A phenylalanine lies exposed on a strand, with acidic side chains close by: a greasy foothold beside negative charge. It belongs to the BclB domain-containing protein from Lysinibacillus, and the binder discussed here is a 77-residue helical miniprotein. Both the structures and the binding effects described below are computed predictions; nothing was measured.

The target sequence: MNNRRCNNEPSIFKCDKFGTFTANDAKCINVSIPAEGSIIPFSSGISLSVFEDIFGDIDGSLLGFGTASNFVPIVNNSIDLTNFLTEAFVVSRAGKITAISATFTTIAGVIFDGSVTIRAQIFLAPKGSNIFTGTSASIDLAPPITGPDPTGQITFASANTPPVQVNVGDRLIMVFYISSTTGNVDVDLIIGDANAGINIV

The starting binder: HRRLDDEEYDALVKLLATVIFAYLQDNGGRFGRSNITLEDVIDLLKDKSFDEILEIVQELDGHHRDQALSILRRYFR

Computed backbone of the complex, before any changes:
């Protein structure tokens, strides 16, 4: 018995997650299933410090999973964790990072005349490496944190980002650091609470 | 042996005052907020010797003391 379906294939090799359905008189109907992803959360659990000294050297902080590592130097878009404990997510299947969201709530900061923008960014080390390099999974939080007293200010961002390919065994760290300043800011220290997430598809 | 110049010392004082202020915010919230500002803390530290500032840092606890010690290590490696 031949059915009236364009393609009745409950056992076909290429069926999608919903499977097949019967079309009426005129047409087969295709259903597109949105790609699913995994959300990976990060949380400081303790206060974070984002720091830029009078020479422009930047220290960031690594968000863990209810923990954090503060005062980690960032040099040339890289972080060397050879002699540090890491706050890393280990990739368990190949995929792509497609979105990032992050929030920072200021507890305290130095007094300054201007503004400070905080960046949240995934740094990636390939399997076998302790050198983590900044990826396009990156977002500047808004609004900028403004002086003279930054206490209590909240900054946040969420966006889709250019996809970042990740492979099994890659390690991902979530890093908060100062991306830019405006005005009269000679040294920046902002202390606060941070939370973030990424989507991997 | 290196001594801090005046600009470096002024920056260090502001940084330590910021950590001390964060500590006071965390410990004051349950019982009401103090009227003390960060500028008040900076002014208090400017009147103290470095040894007196170190004593205040040693009286911090938890991650606030760790933050203060990390700042000190950056300036006095």

That phenylalanine is the target's F51, and the acids are its D53, D57 and D59. Around them the target offers more hydrophobic surface (F71, V110, L189, I191), small residues at A108 and G109, and a polar loop at S47. In the starting model, the binder's helices 1 and 4 made most of the contacts. From helix 1, L15 rested against F51, V187 and L189, while T18 covered A108, G109, V110 and L189. From helix 4, R74 lay against F51 and formed salt bridges with D53 and D59, and Q67 hydrogen-bonded to S47 and S49 while touching F71. This design was the first parent.

The first mutant carried a single substitution in helix 4, L69Y. Per the model, binding moved downward relative to the parent, which was therefore kept. The contacts do not explain this: neither the binder's old leucine nor its new tyrosine had a steady contact with the target.

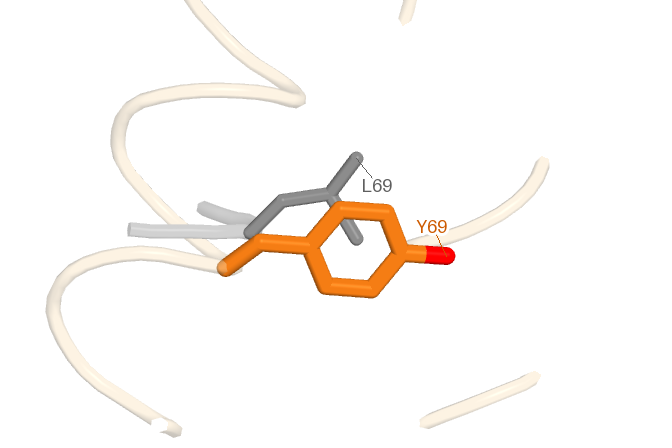
L69Y in close-up, with the old side chain in gray and the new one in orange; target residues are shown in blue in this series, but none is close enough to be drawn here. In every panel, a dashed line is a polar contact in that particular model; only those that persist from model to model count as bonds in the text.

The next mutant combined D26E, in helix 1, with Y75M, in helix 4. Engineered into the parent, the pair was predicted to tighten binding to the target, and this mutant became the new parent. D26 had made only slight contact with the target's I107; E26 sat against I107 and also hydrogen-bonded to S47. Y75 had no steady partner, whereas M75 rested on I54. Longer reach at 26 and a flexible nonpolar chain at 75 may both have helped, but the two were not tested apart.

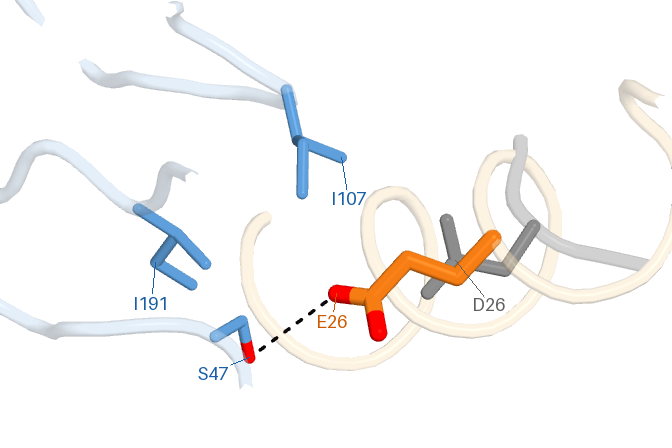
D26E in close-up, with the target's S47, I107 and I191.

A22M and R74M came together in the following mutant. It was predicted to be a much weaker hit than the parent, which stayed in place. In the parent, A22 touched the target's I191, while R74 covered F51, bridged to D59 and hydrogen-bonded to the backbone of F71. The mutant's placement on the target was too uncertain for its new contacts to be read. Methionine cannot replace arginine's positive charge, which may have contributed, although A22M could share the blame.

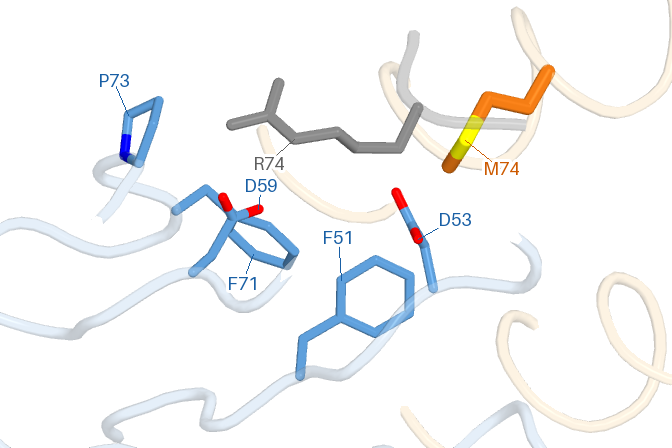
R74M in close-up, laid onto the earlier design's pose, with the target's F51, D53, D59, F71 and P73.

Another mutant changed the same arginine alone, R74E. For predicted binding to the target, this substitution was strongly harmful, and the parent was retained. E74 still lay against the target's F51, but it placed a negative charge near D53 and D59, where R74 had bridged to D59. Repulsion between like charges is the likely reason. The binder's Q67 also lost its hydrogen bonds to S47, even as L38 and E39 gained contacts with I111.

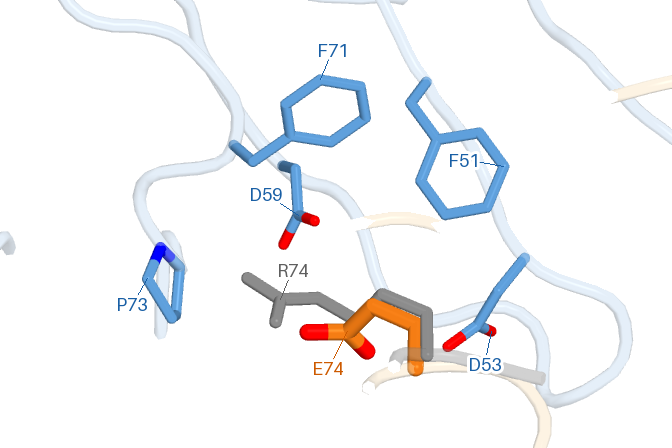
R74E in close-up, with the target's F51, D53, D59, F71 and P73.

Two helix 1 substitutions followed, E8A and L15I. Per the model, binding moved far downward relative to the parent, so neither was carried forward. E8 had rested on the target's I54, and A8 had no steady contact. I15 kept V187 and L189 but exchanged F51 for F112. The shorter alanine and the lost F51 contact may both have mattered; the pair cannot say which weighed more.

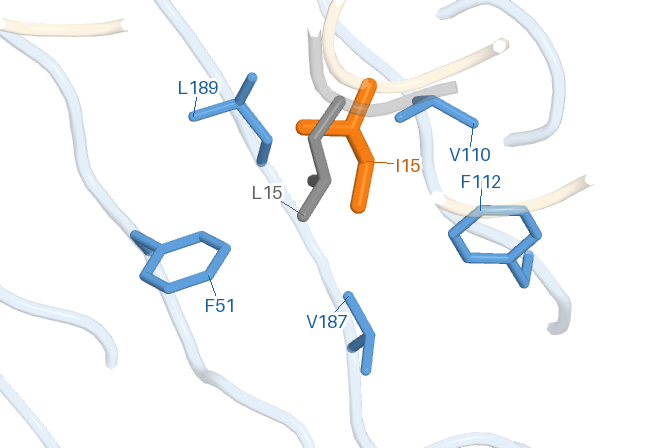
L15I in close-up, with the target's F51, V110, F112, V187 and L189.

Q25R, in helix 1, was then paired with I71M, in helix 4. Engineered into the parent, the two were predicted to loosen binding greatly, and the parent stood. Q25 had only grazed the target's I107 and T151, while I71 sat against F71. Because the mutant had no reliably modelled placement, its contacts offer no explanation, and the effects of the two substitutions remain entangled.

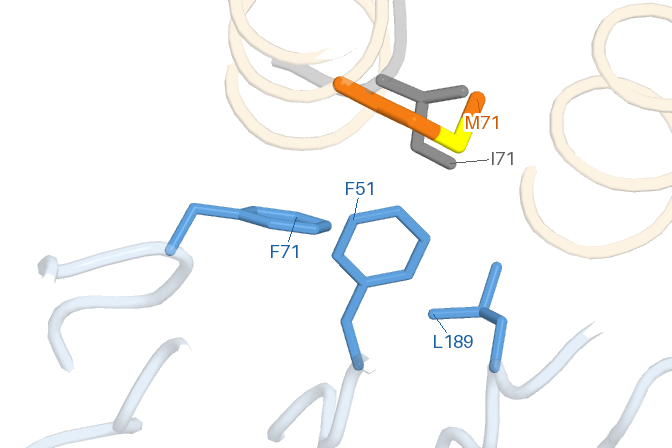
I71M in close-up, with the target's F51, F71 and L189.

The next mutant carried R2F, in the N-terminal loop, and L38Q, in helix 2. It was predicted to be a weaker hit than the parent, which was kept. R2 had brushed the target's I54 and F55, but F2 found no steady partner. Q38 gained a hydrogen bond to the backbone of G109, where L38 had made only marginal contact. Elsewhere, the binder's E8 and M75 both let go of I54, so the new polar contact may simply not have made up for lost nonpolar ones.

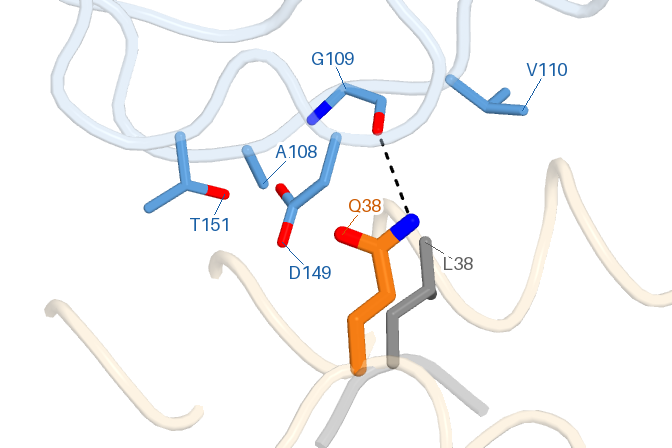
L38Q in close-up, with the target's A108, G109, V110, D149 and T151.

T18V, in helix 1, and H64K, in helix 4, were tried together. For predicted binding to the target, the combination was strongly harmful, and the parent remained. V18 kept all of T18's contacts, with A108, G109, V110 and L189, and added I191. K64 hydrogen-bonded to S47, but H63 and Q67 lost their own hydrogen bonds to that serine. The disturbed polar contacts around S47 may be the cause, though the pair leaves the role of each substitution open.

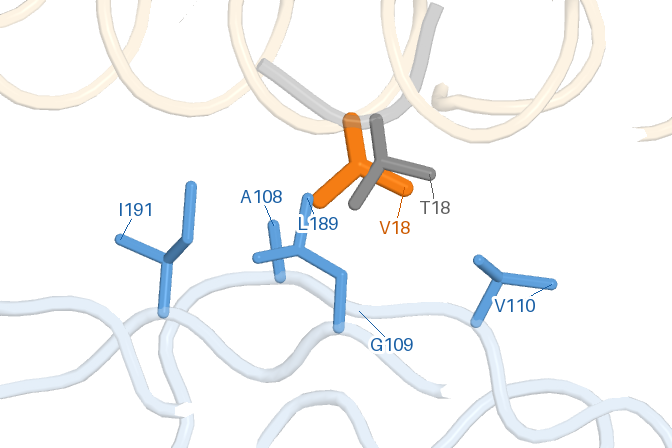
T18V in close-up, with the target's A108, G109, V110, L189 and I191.

V19M and E26M, both in helix 1, made up another mutant. Per the model, binding moved far downward relative to the parent, which was not replaced. M19 kept V19's contact with the target's I191. M26 still touched I107 and now lay against S47, but the hydrogen bond from E26 to that serine was gone, as were those from Q67. Methionine's nonpolar end is a poor substitute for a charged group beside a serine, a plausible but unisolated reason.

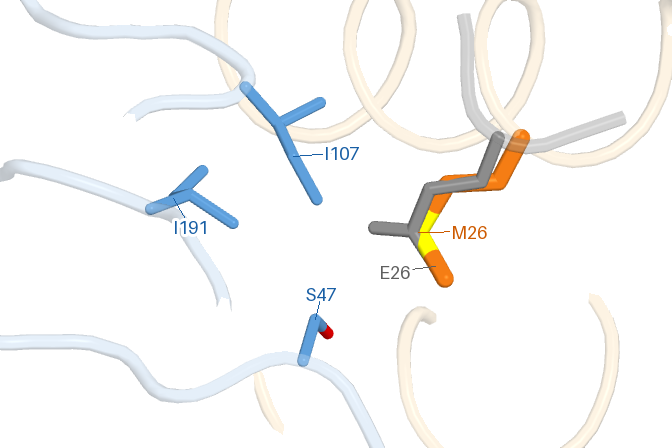
E26M in close-up, with the target's S47, I107 and I191.

At the C-terminal end of the binder, R77A was tested alone. Engineered into the parent, it was predicted to loosen binding to the target, and the parent was kept. R77 had formed salt bridges with D53 and D57 and rested on F55; A77 had no steady contact. The binder's R74 picked up a salt bridge with D53, but that evidently did not compensate. Loss of a positive charge facing acids fits the result.

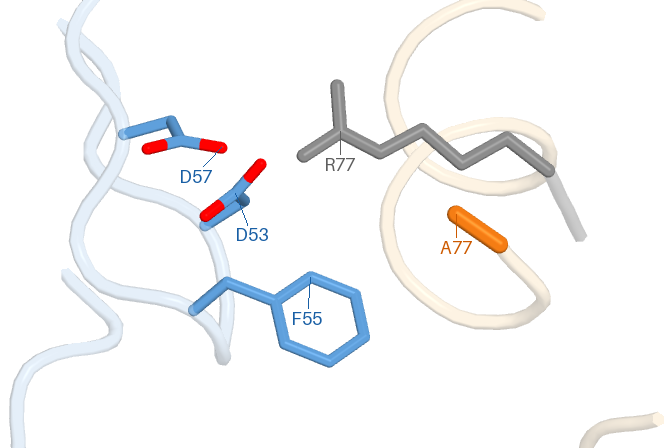
R77A in close-up, with the target's D53, F55 and D57.

A11K and T18V, both in helix 1, were then combined. This mutant was predicted to be a stronger hit than the parent, and it took the parent's place. A11 had made no steady contact, whereas K11 lay against the target's F112 and formed a salt bridge with D186. V18 again kept T18's contacts and added I191. A new charge pair and a more nonpolar side chain both suit their surroundings, but the gain belongs to the pair as tested.

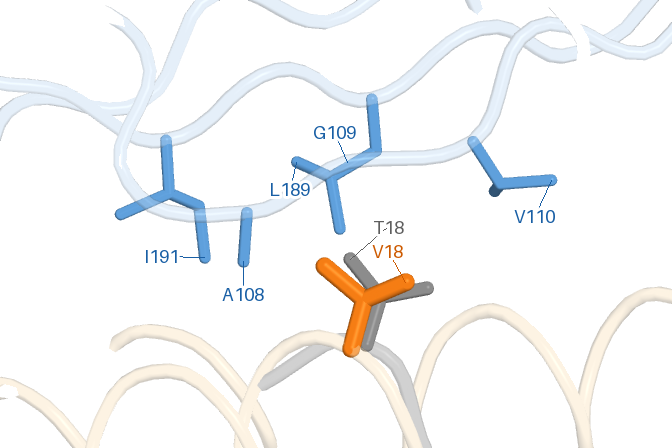
T18V in close-up, this time in the mutant that also carries A11K, with the target's A108, G109, V110, L189 and I191.

L15K came next, alone. For predicted binding to the target, it was strongly harmful, so the parent was unchanged. L15 had rested on V187 and L189; K15 kept only L189. A charged side chain is poorly suited to this hydrophobic patch, which probably explains much of the loss. The binder's K11 also lost F112, and E26 its hydrogen bond to S47.

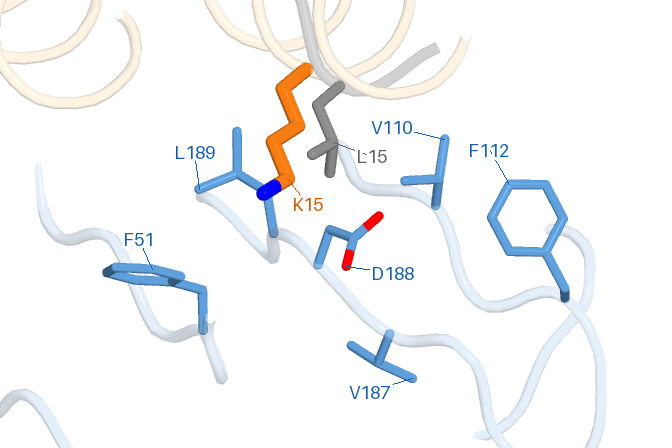
L15K in close-up, with the target's F51, V110, F112, V187, D188 and L189.

In the N-terminal loop, R3K was a conservative substitution. Per the model, binding moved neither up nor down relative to the parent, which was retained. Neither R3 nor K3 had a steady contact with the target, and the positive charge was preserved, so a negligible effect is unsurprising. The binder's H63 did gain a hydrogen bond to the backbone of S47.

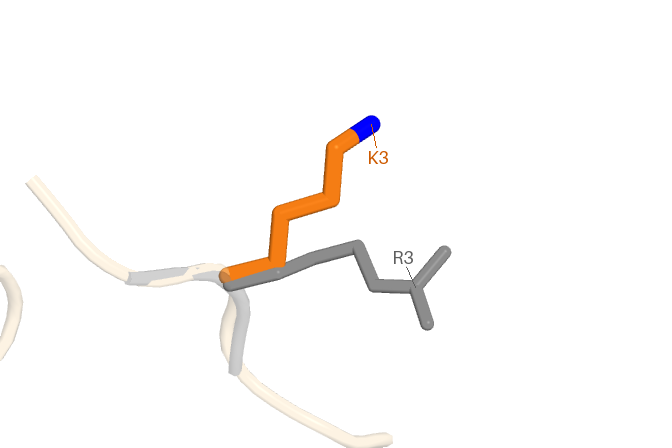
R3K in close-up; no target residue is near enough to be drawn.

Q67M altered helix 4 on its own. Engineered into the parent, it was predicted to tighten binding to the target, and this mutant became the parent. Q67 had hydrogen-bonded to S47 and S49 while resting on F71. M67 gave up those hydrogen bonds, kept F71 and added I191. A nonpolar side chain probably suits these two hydrophobic neighbors better, and H63 still supplied a hydrogen bond to the backbone of S47.

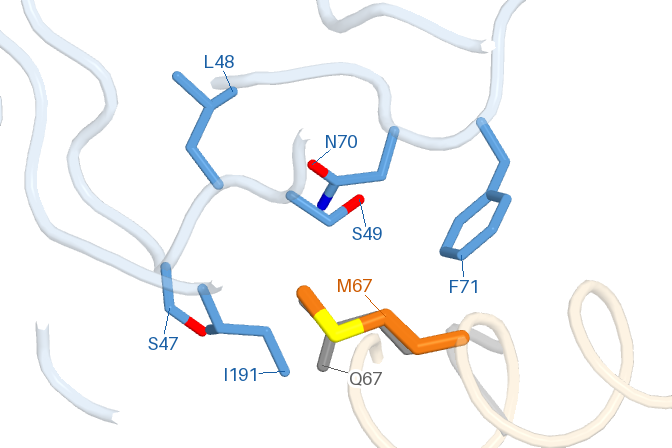
Q67M in close-up, with the target's S47, L48, S49, N70, F71 and I191.

K14M and L15A, adjacent in helix 1, were changed together. The mutant was predicted to be a weaker hit than the parent, which stayed. M14 kept K14's contact with the target's F112. A15, however, only grazed L189, where L15 had covered F51, V187 and L189. The smaller side chain at 15 is the likelier culprit, though not a proven one.

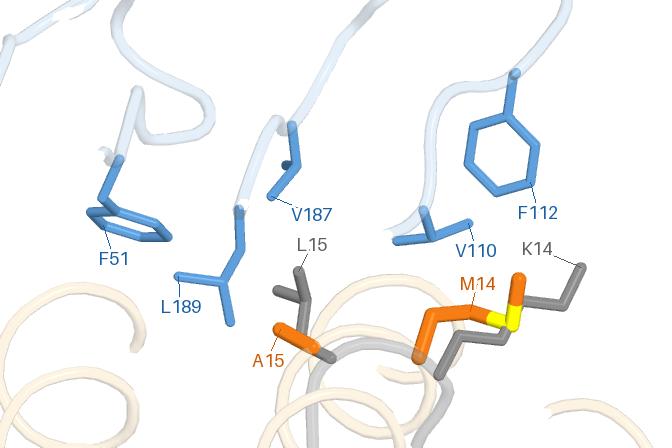
K14M and L15A in close-up, with the target's F51, V110, F112, V187 and L189.

The last mutant joined R2Q, in the N-terminal loop, to S70T, in helix 4. For predicted binding to the target, the pair was strongly harmful, and the parent stood. R2 had rested on F55, a contact Q2 lost, while T70 kept S70's contact with F71. The lost contact points toward position 2, but it seems modest beside so large a predicted drop, and an effect of S70T cannot be excluded.

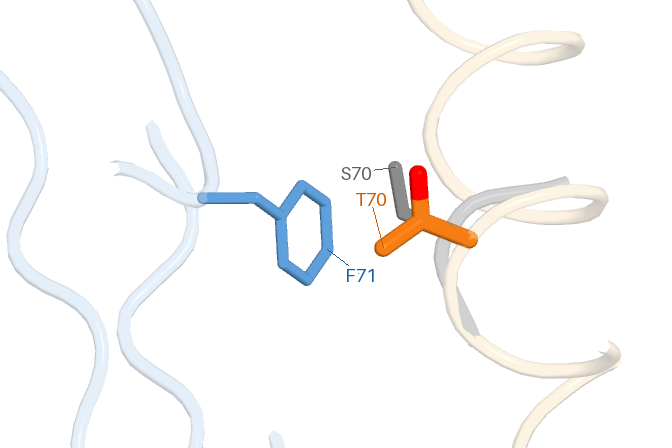
S70T in close-up, with the target's F71.

The best design overall was therefore the Q67M mutant, which also carried D26E, Y75M, A11K and T18V. Its binding was predicted to be far better than that of the starting binder, and its interface was modelled with confidence.

The final binder: HRRLDDEEYDKLVKLLAVVIFAYLQENGGRFGRSNITLEDVIDLLKDKSFDEILEIVQELDGHHRDMALSILRRMFR

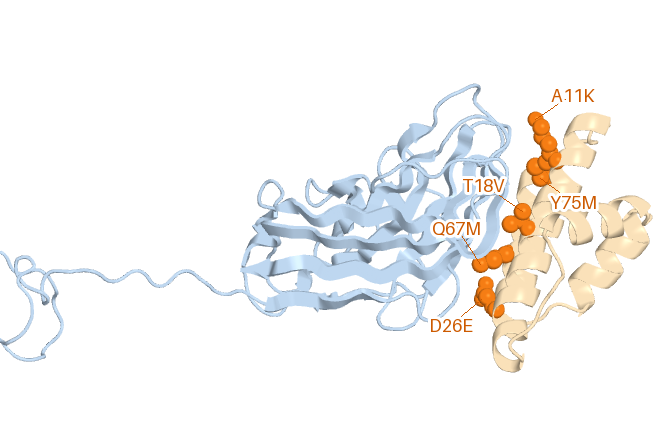
The whole final complex, with the target in pale blue, the binder in pale orange and the side chains that differ from the start as orange spheres.

What this target wants, as far as the predictions show, is a nonpolar core edged by well-placed charge. Binder position 15 is central: the models favor leucine against F51, V187 and L189. Lysine there was strongly disfavored on its own, and isoleucine and alanine appeared only in losing pairs. Position 67 favors methionine, which reaches F71 and I191. Valine at 18 fits its nonpolar surroundings, but it appeared in one winning pair and one losing pair, so its own contribution is unsettled.

Around that core, the target's acids favor positive partners. Arginine is preferred at 74, where glutamate was strongly disfavored, and at 77, where alanine cost predicted binding. Lysine at 11, facing D186 and F112, is promising but was tested only alongside T18V. Near S47, glutamate at 26 looks useful, and methionine at 75 offers a contact with I54, though these two arrived together. The predictions advise against placing negative charge near D53 and D59, putting charge into the leucine 15 patch, or trimming side chains that already fill a contact. They also advise caution away from the interface: L69Y touched nothing on the target, yet was still predicted to weaken binding.